Side-chain substitutions in a minibinder against MsrB

The starting design is a 68-residue, three-helix minibinder that lies across a largely loop-built surface of the peptide methionine sulfoxide reductase MsrB from Teredinibacter turnerae.

Target sequence: MSDHNLKDDDYWRSKLTDEEFRICREKGTEMPFSGKYVDTTEAGTYLCRCCNTPLFKSLAKFDAGCGWPSFFEPLEKGVITEEMDTSLGMVRTEIMCEACGCHLGHVFTDGPQPTGLRYCVNSASIQFEEEKNQS

Starting binder sequence: GPSKKVSKEERAEFFRLMELAIEKRMEEAKAKGKPKTEQEVMEEIDHEMLVKGLLYRSMMRFLKRLLQ

Co-folded model of the target and the binder:
Amino acid sequence: MSDHNLKDDDYWRSKLTDEEFRICREKGTEMPFSGKYVDTTEAGTYLCRCCNTPLFKSLAKFDAGCGWPSFFEPLEKGVITEEMDTSLGMVRTEIMCEACGCHLGHVFTDGPQPTGLRYCVNSASIQFEEEKNQS
Amino acid sequence: GPSKKVSKEERAEFFRLMELAIEKRMEEAKAKGKPKTEQEVMEEIDHEMLVKGLLYRSMMRFLKRLLQ
């Protein structure tokens, strides 16, 4: 909740496209298979689209066969907050950027080892920063 | 981990069924006297699939049931 409460919707509307705002700030969901990071395989870091906090590393990304980018763990402890979501008669856990409250998606328990978790994330909520090779 | 890339052909079929499901729900909403926009219906269906954590095969089953 660090800087989350210091910025309002007008600030985020000026920074984000309408679709990004709908998803990041209004908890919308992008259509399956429509996001630009569904199939990405390049090495690097996925940052919060709103505040640029590093959230996931490419090494945690896996192909879940669903329609959204999926990760088996966050980049580090504390960068993502979770809230219980009981809509549709099921218990699901919403995930958000801890620093700014950006809606990311949901986490499920049907993921791969080592965590058993699937962080299912809207592409519109993240921004990829490709790793530069060292030589 | 389970790695199953959804092909272009599979995605095309998903989008075809999605369009049909949206149309059907719009017609149902109109018949109940509470018409909805295409965007509203699309967002409802997207949300249902995400909250349920559906993978491709389950999404296809879900859409087909909506069309029955």
């Amino acid at each position: 909740m660090s800087d989350h409460n210091l910025k309002d919707d007008d600030y985020w509307r000026s920074k984000l496209t309408d679709e990004e705002f709908r998803i990041c700030r209004e908890k919308g969901t992008e259509m399956p298979f429509s996001g630009k990071y569904v199939d990405t395989t390049e090495a690097g870091t996925y940052l919060c689209r709103c505040c640029n906090t590093p959230l996931f590393k490419s090494l945690a990304k896996f192909d879940a066969g669903c329609g959204w980018p999926s990760f088996f763990e966050p980049l580090e402890k504390g960068v993502i907050t979770e809230e219980m979501d009981t809509s549709l008669g099921m218990v699901r856990t919403e995930i958000m950027c801890e620093a700014c409250g950006c809606h990311l998606g949901h986490v499920f328990t049907d993921g791969p080892q080592p965590t058993g978790l699937r962080y299912c994330v809207n592409s519109a909520s993240i921004q990829f920063e490709e790793e530069k090779n060292q030589s | 981990g389970p790695s199953k890339k959804v092909s272009k052909e599979e995605r095309a079929e998903f989008f075809r069924l999605m369009e049909l499901a949206i149309e059907k729900r719009m017609e149902e909403a109109k018949a109940k006297g509470k018409p909805k926009t295409e965007q509203e219906v699309m967002e409802e269906i997207d949300h249902e699939m995400l909250v349920k954590g559906l993978l491709y095969r389950s999404m296809m089953r879900f859409l087909k049931r909506l069309l029955q």

The binder's first helix lays Phe14, Phe15 and Met18 against the target's nonpolar stretch of Met31, Pro32 and Phe33. Its second helix runs from target Arg22 past Thr29 and Trp68 to Leu88 and Arg92, and its third returns to Pro32 and Phe33. All structures and outcomes here come from computation, not from measurement. Each trial modifies the baseline, the best design so far.

Trial 1 makes E43D in the second helix, where Glu43 forms a salt bridge with target Arg22. Binding rises, according to the model. Asp43 keeps the bridge and adds a hydrogen bond to the backbone of target Thr29, while binder Gln39 settles against Arg22. The shorter side chain probably places its carboxylate where it can serve both partners. E43D enters the baseline.

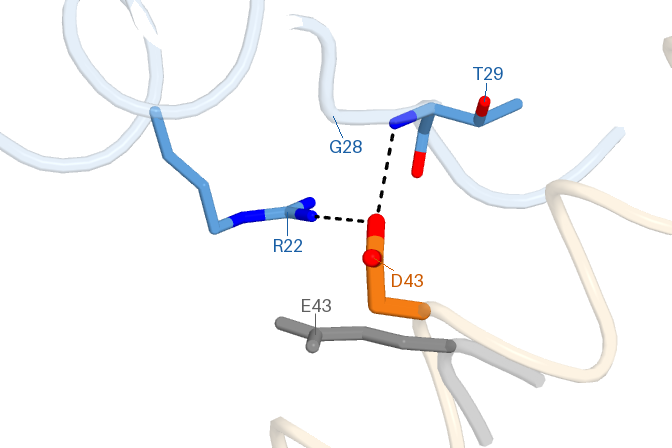
E43D, with the old side chain in gray, the new one in orange, and target Arg22, Gly28 and Thr29 in blue. Dashes in these pictures mark polar contacts in a single prediction; the discussion ignores those that don't recur across predictions.

Trial 2 combines D46S, H47R and V51I in the same helix. Asp46 touches target Thr29, Glu30 and Met31, His47 hydrogen-bonds to target Ser87, and Val51 meets target Leu88 and Arg92. The prediction signals a large affinity gain. Ser46 touches only Thr29, Arg47 keeps the Ser87 bond, and both Ile51 and its neighbor Leu50 now reach target His106. Removing an acid beside Glu30 may relieve repulsion, although this trial cannot apportion the credit. All three substitutions are carried forward.

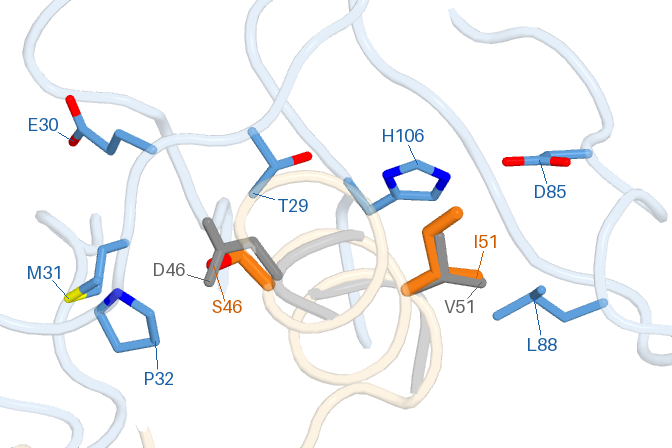
V51I and D46S with target Thr29, Glu30, Met31, Leu88 and His106.

Trial 3 applies the reversion I51V, trimming the side chain that meets target Leu88, Arg92 and His106. The mutant looks about equal in predicted binding, and the baseline keeps Ile51. Valine reaches the same partners, so the preceding gain probably owes more to D46S, H47R or both.

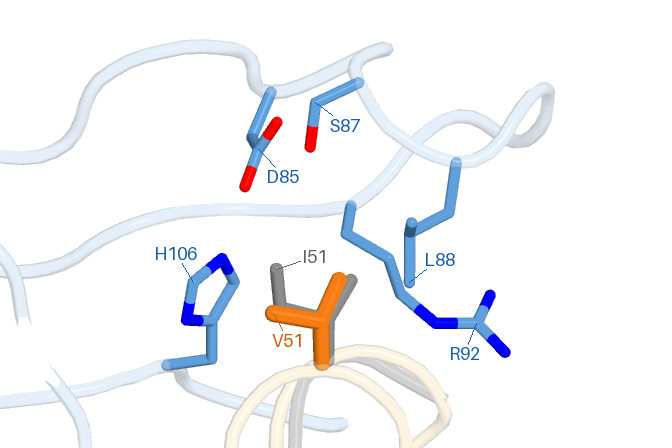
I51V beside target Leu88, Arg92 and His106.

Trial 4 makes M18F, D43Y and L55N. Met18 rests on target Met31, Asp43 links target Arg22 and Thr29, and the loop residue Leu55 touches target Cys66. Following these substitutions, the modelled complex shows essentially unchanged binding. Phe18 retains Met31, Tyr43 leans on Arg22 without a salt bridge, and Asn55 only grazes the target. Either the aspartate's bonds are replaceable or the changes offset one another. The baseline stands.

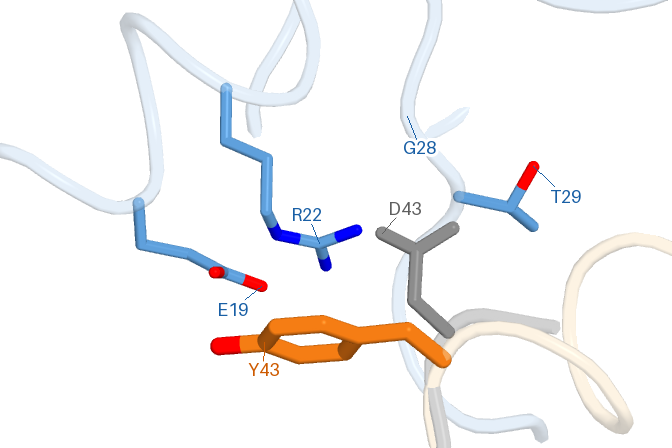
D43Y near target Glu19, Arg22 and Thr29.

Trial 5 introduces V6S in the binder's opening loop, where Val6 lies against target Phe33 and Gly65. Predicted binding worsens. Ser6 finds no lasting partner, which suggests that a nonpolar side chain is needed to hold this loop against the aromatic ring. Val6 stays.

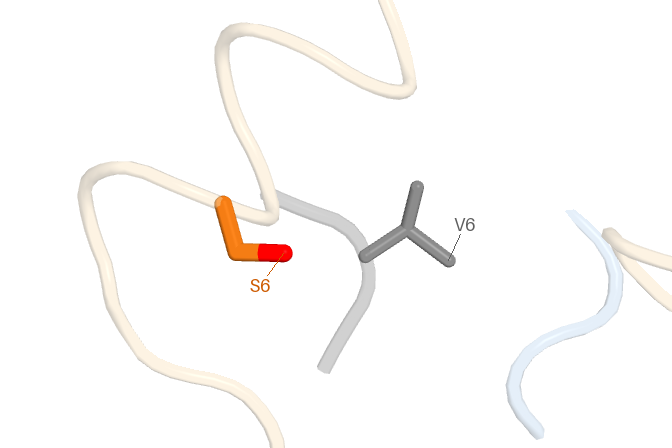
V6S, with the old binder laid onto the new pose and no target residue near enough to draw.

Trial 6 joins K4S, D43H and G53M. Lys4 brushes target Gly65, Asp43 pairs with target Arg22, and the backbone of Gly53, just beyond the second helix, hydrogen-bonds to target Arg118. The net result is far poorer predicted binding. The binder can no longer be placed reliably, so there are no new contacts to interpret. Crowding at the glycine is one possible cause, and the set is discarded.

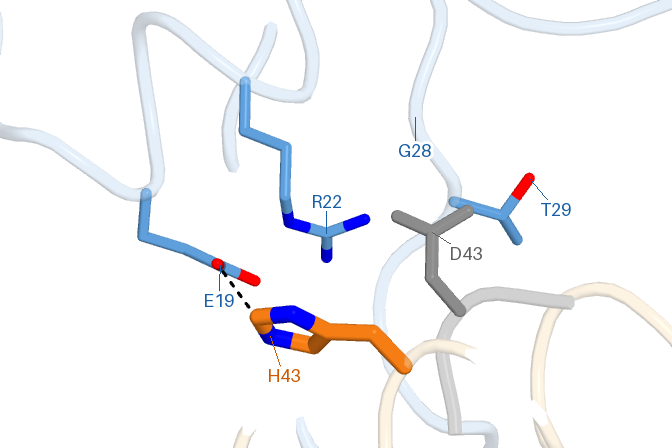
D43H with target Glu19, Arg22, Gly28 and Thr29.

Trial 7 makes M49V, L50N and Y56H. Met49 touches target Pro32, Leu50 nestles among target Thr29, Trp68, Gly105, His106 and Cys120, and Tyr56 rests on target Phe33. In the model, binding drops. Val49 shifts to Trp68, His56 leaves Phe33, and Asn50 hydrogen-bonds to His106 but loses Gly105 and Cys120. Burying a polar amide may cost more than its new bond repays, though the other substitutions could contribute. None is kept.

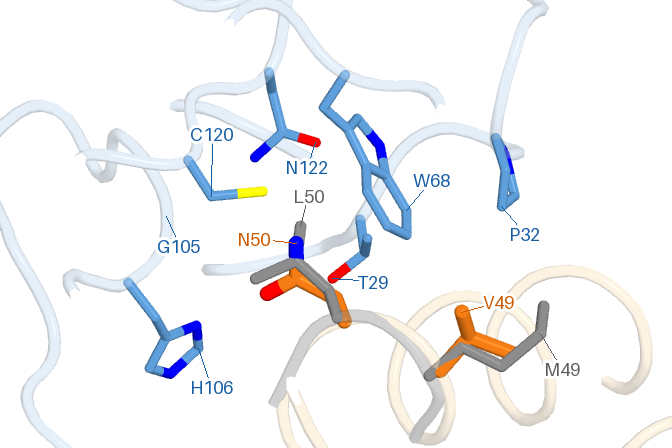
L50N and M49V among target Thr29, Pro32, Trp68, His106 and Cys120.

Trial 8 makes G53Q alone, at the glycine whose backbone bonds to target Arg118. The calculation points to a loss of affinity. Gln53 touches target Phe108 and hydrogen-bonds to Asp110, but the Arg118 bond disappears. Glycine probably permits a backbone shape or close approach that larger residues cannot, which would also fit trial 6. Gly53 remains.

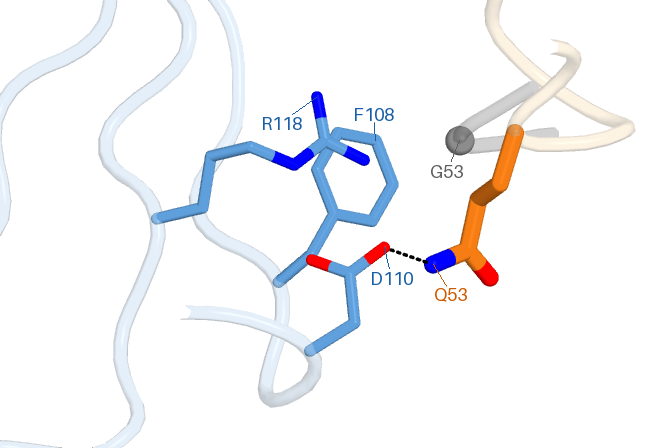
G53Q beside target Phe108, Asp110 and Arg118.

Trial 9 reverses a charge with K5D, where Lys5 lightly contacts target Asp39 and Asp63. The mutant looks like a step backward in predicted binding. Asp5 sits close to both carboxylates, making repulsion the likely reason: charge can matter even where contact is slight. The baseline keeps Lys5.

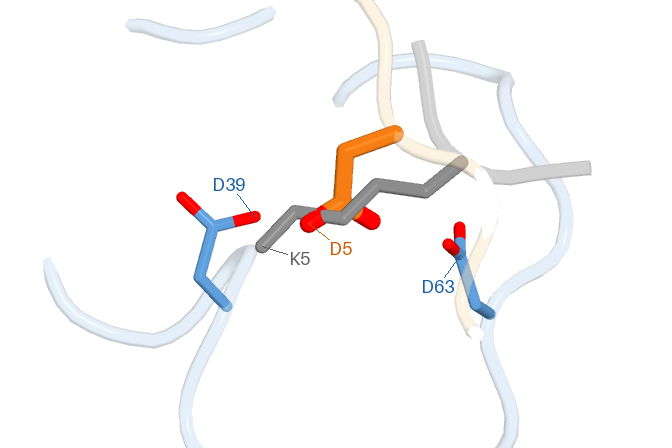
K5D near target Asp39 and Asp63.

Trial 10 combines M42K, R47K and L55N, at residues that contact target Met31, Ser87 and Cys66, respectively. After these changes, computed binding is about the same. Lys42 still lies against Met31, Lys47 keeps the Ser87 bond and adds a salt bridge to target Asp85, and Asn55 leaves Cys66. The extra bridge brings no evident net benefit, perhaps because water competes for the charges. The baseline is unchanged.

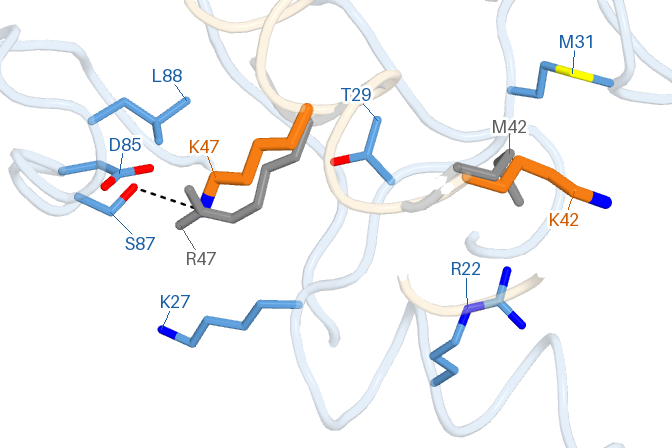
R47K and M42K with target Met31, Asp85 and Ser87.

Trial 11 makes D43Q, L50V and Y56I. Asp43 pairs with target Arg22, Leu50 occupies the pocket beside target Trp68, and Tyr56 meets target Phe33 and Gly65. Binding is predicted to worsen. Gln43 trades the salt bridge for a hydrogen bond, Val50 falls short of target Gly105, His106 and Cys120, and Ile56 preserves the tyrosine's contacts. Binder Gly53 also loses its bond to target Arg118. An underfilled pocket would fit trial 7 too, but neither trial isolates it. The set is dropped.

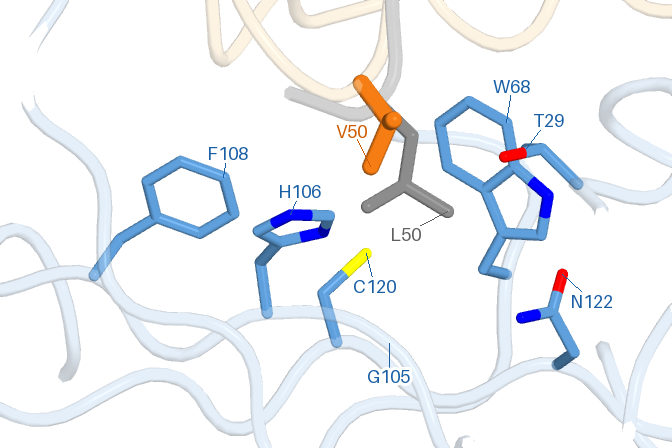
L50V among target Thr29, Trp68, His106 and Cys120.

Trial 12 introduces L55Y at the loop leucine that touches target Cys66. On balance, predicted binding is unaffected. Tyr55 reaches target Ala64 and hydrogen-bonds to Asp110 and Arg118. These added contacts do not explain the flat result, although they may merely replace bonds to water. Leu55 stays.

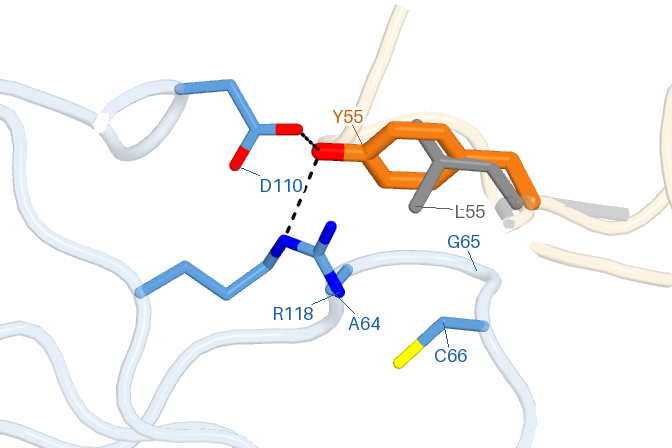
L55Y with target Ala64, Cys66, Asp110 and Arg118.

Trial 13 joins R11A, S46R and M49V. Arg11 lies on target Phe33 and forms a salt bridge with Asp39, Ser46 touches target Thr29, and Met49 touches target Pro32. Modelled binding falls steeply, and no dependable arrangement of the complex emerges. Loss of the bridge, excess bulk at binder position 46 and the valine shared with trial 7 are all plausible causes. None of the three is retained.

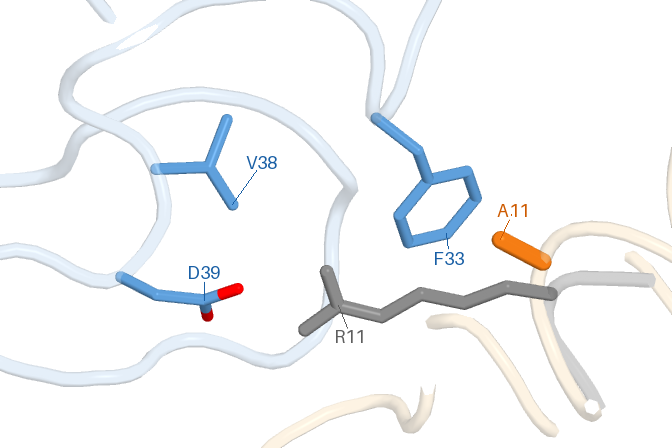
R11A near target Phe33, Val38 and Asp39.

Trial 14 makes S3G, L50M and M59Q. Ser3 skims target Asp63, Leu50 sits in the pocket beside target Trp68, and Met59 in the third helix touches target Pro32, Cys66 and Trp68. The prediction indicates a slight affinity gain. Gly3 stays peripheral, Met50 keeps target Thr29, Trp68 and Cys120 while releasing Gly105 and His106, and Gln59 exchanges nonpolar contacts for a hydrogen bond to the Cys66 backbone. That bond or methionine's flexible fit may help, but their effects are not separated. All three enter the baseline.

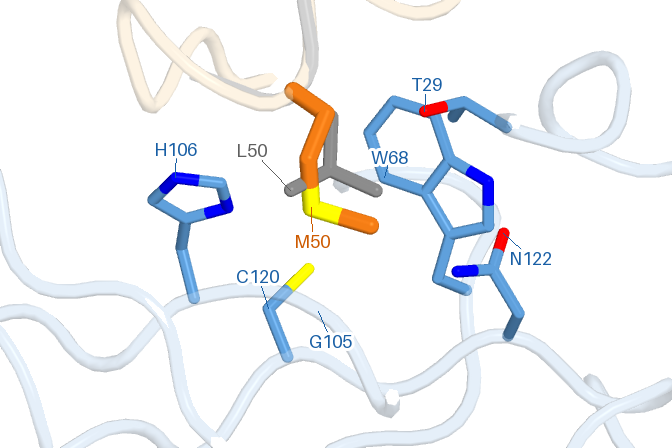
L50M among target Thr29, Trp68, His106 and Cys120.

Trial 15 combines K4G, Q39A and L55N. Lys4 grazes the target loop from Asp63 to Gly65, Gln39 leans on target Arg22, and Leu55 touches target Cys66. In the model, this mutant looks neither better nor worse. Ala39 loses its partner, while Gly4 and Asn55 make only glancing contact. The original side chains seem dispensable, though new backbone bonds from binder Gly1 and Lys5 may compensate. The baseline stands.

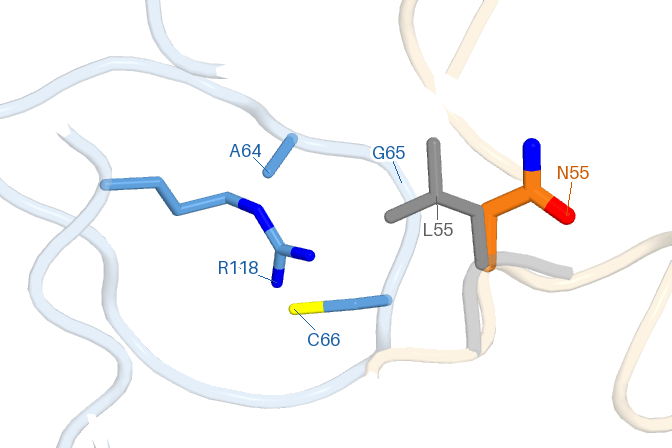
L55N beside target Ala64, Gly65 and Cys66.

Trial 16 makes Y56L, where Tyr56 rests on target Phe33 and shares a backbone hydrogen bond with target Gly65. Following the substitution, the complex shows much the same predicted binding. Leu56 preserves both interactions, as isoleucine does in trial 11, suggesting that the ring and hydroxyl are unnecessary. The baseline keeps Tyr56.

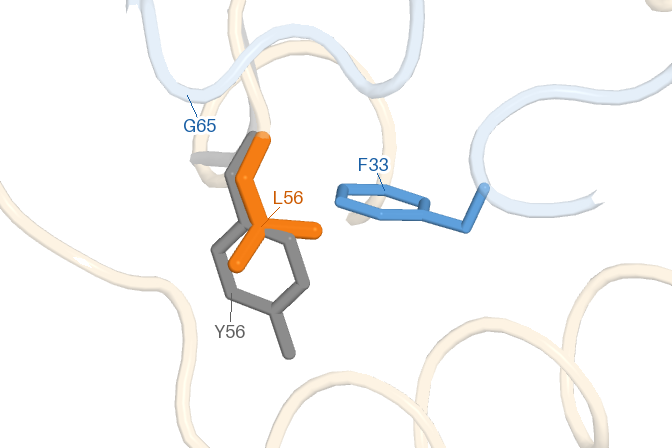
Y56L with target Phe33 and Gly65.

The best design overall is that of trial 14, which carries S3G, E43D, D46S, H47R, L50M, V51I and M59Q. Its interface is modelled with confidence, and its predicted binding is far better than that of the starting design.

Final binder sequence: GPGKKVSKEERAEFFRLMELAIEKRMEEAKAKGKPKTEQEVMDEISREMMIKGLLYRSQMRFLKRLLQ

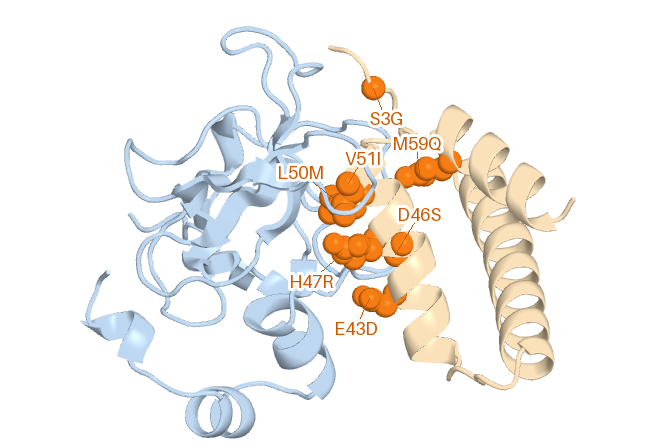
The final complex, with the target in pale blue, the binder in pale orange and the side chains that differ from the start as orange spheres.

Against this target, the predictions favor nonpolar cover for Met31, Pro32 and Phe33, supplied by binder Val6, Phe14, Phe15, Met18 and Met49, with tyrosine or leucine at position 56. Single substitutions in the binder support aspartate over glutamate at 43, facing target Arg22, and glycine at 53, facing target Arg118. Grouped substitutions suggest, less firmly, a small neutral residue at 46, a basic one at 47, leucine or methionine at 50 beside target Trp68, and arginine at 11 opposite target Asp39. Binder position 51 accepts valine or isoleucine, 59 accommodates glutamine, and 55 tolerates varied chemistry. The predictions disfavor an acid at binder position 5, a small polar residue at 6, a long side chain at 53 and, tentatively, a short or polar one at 50.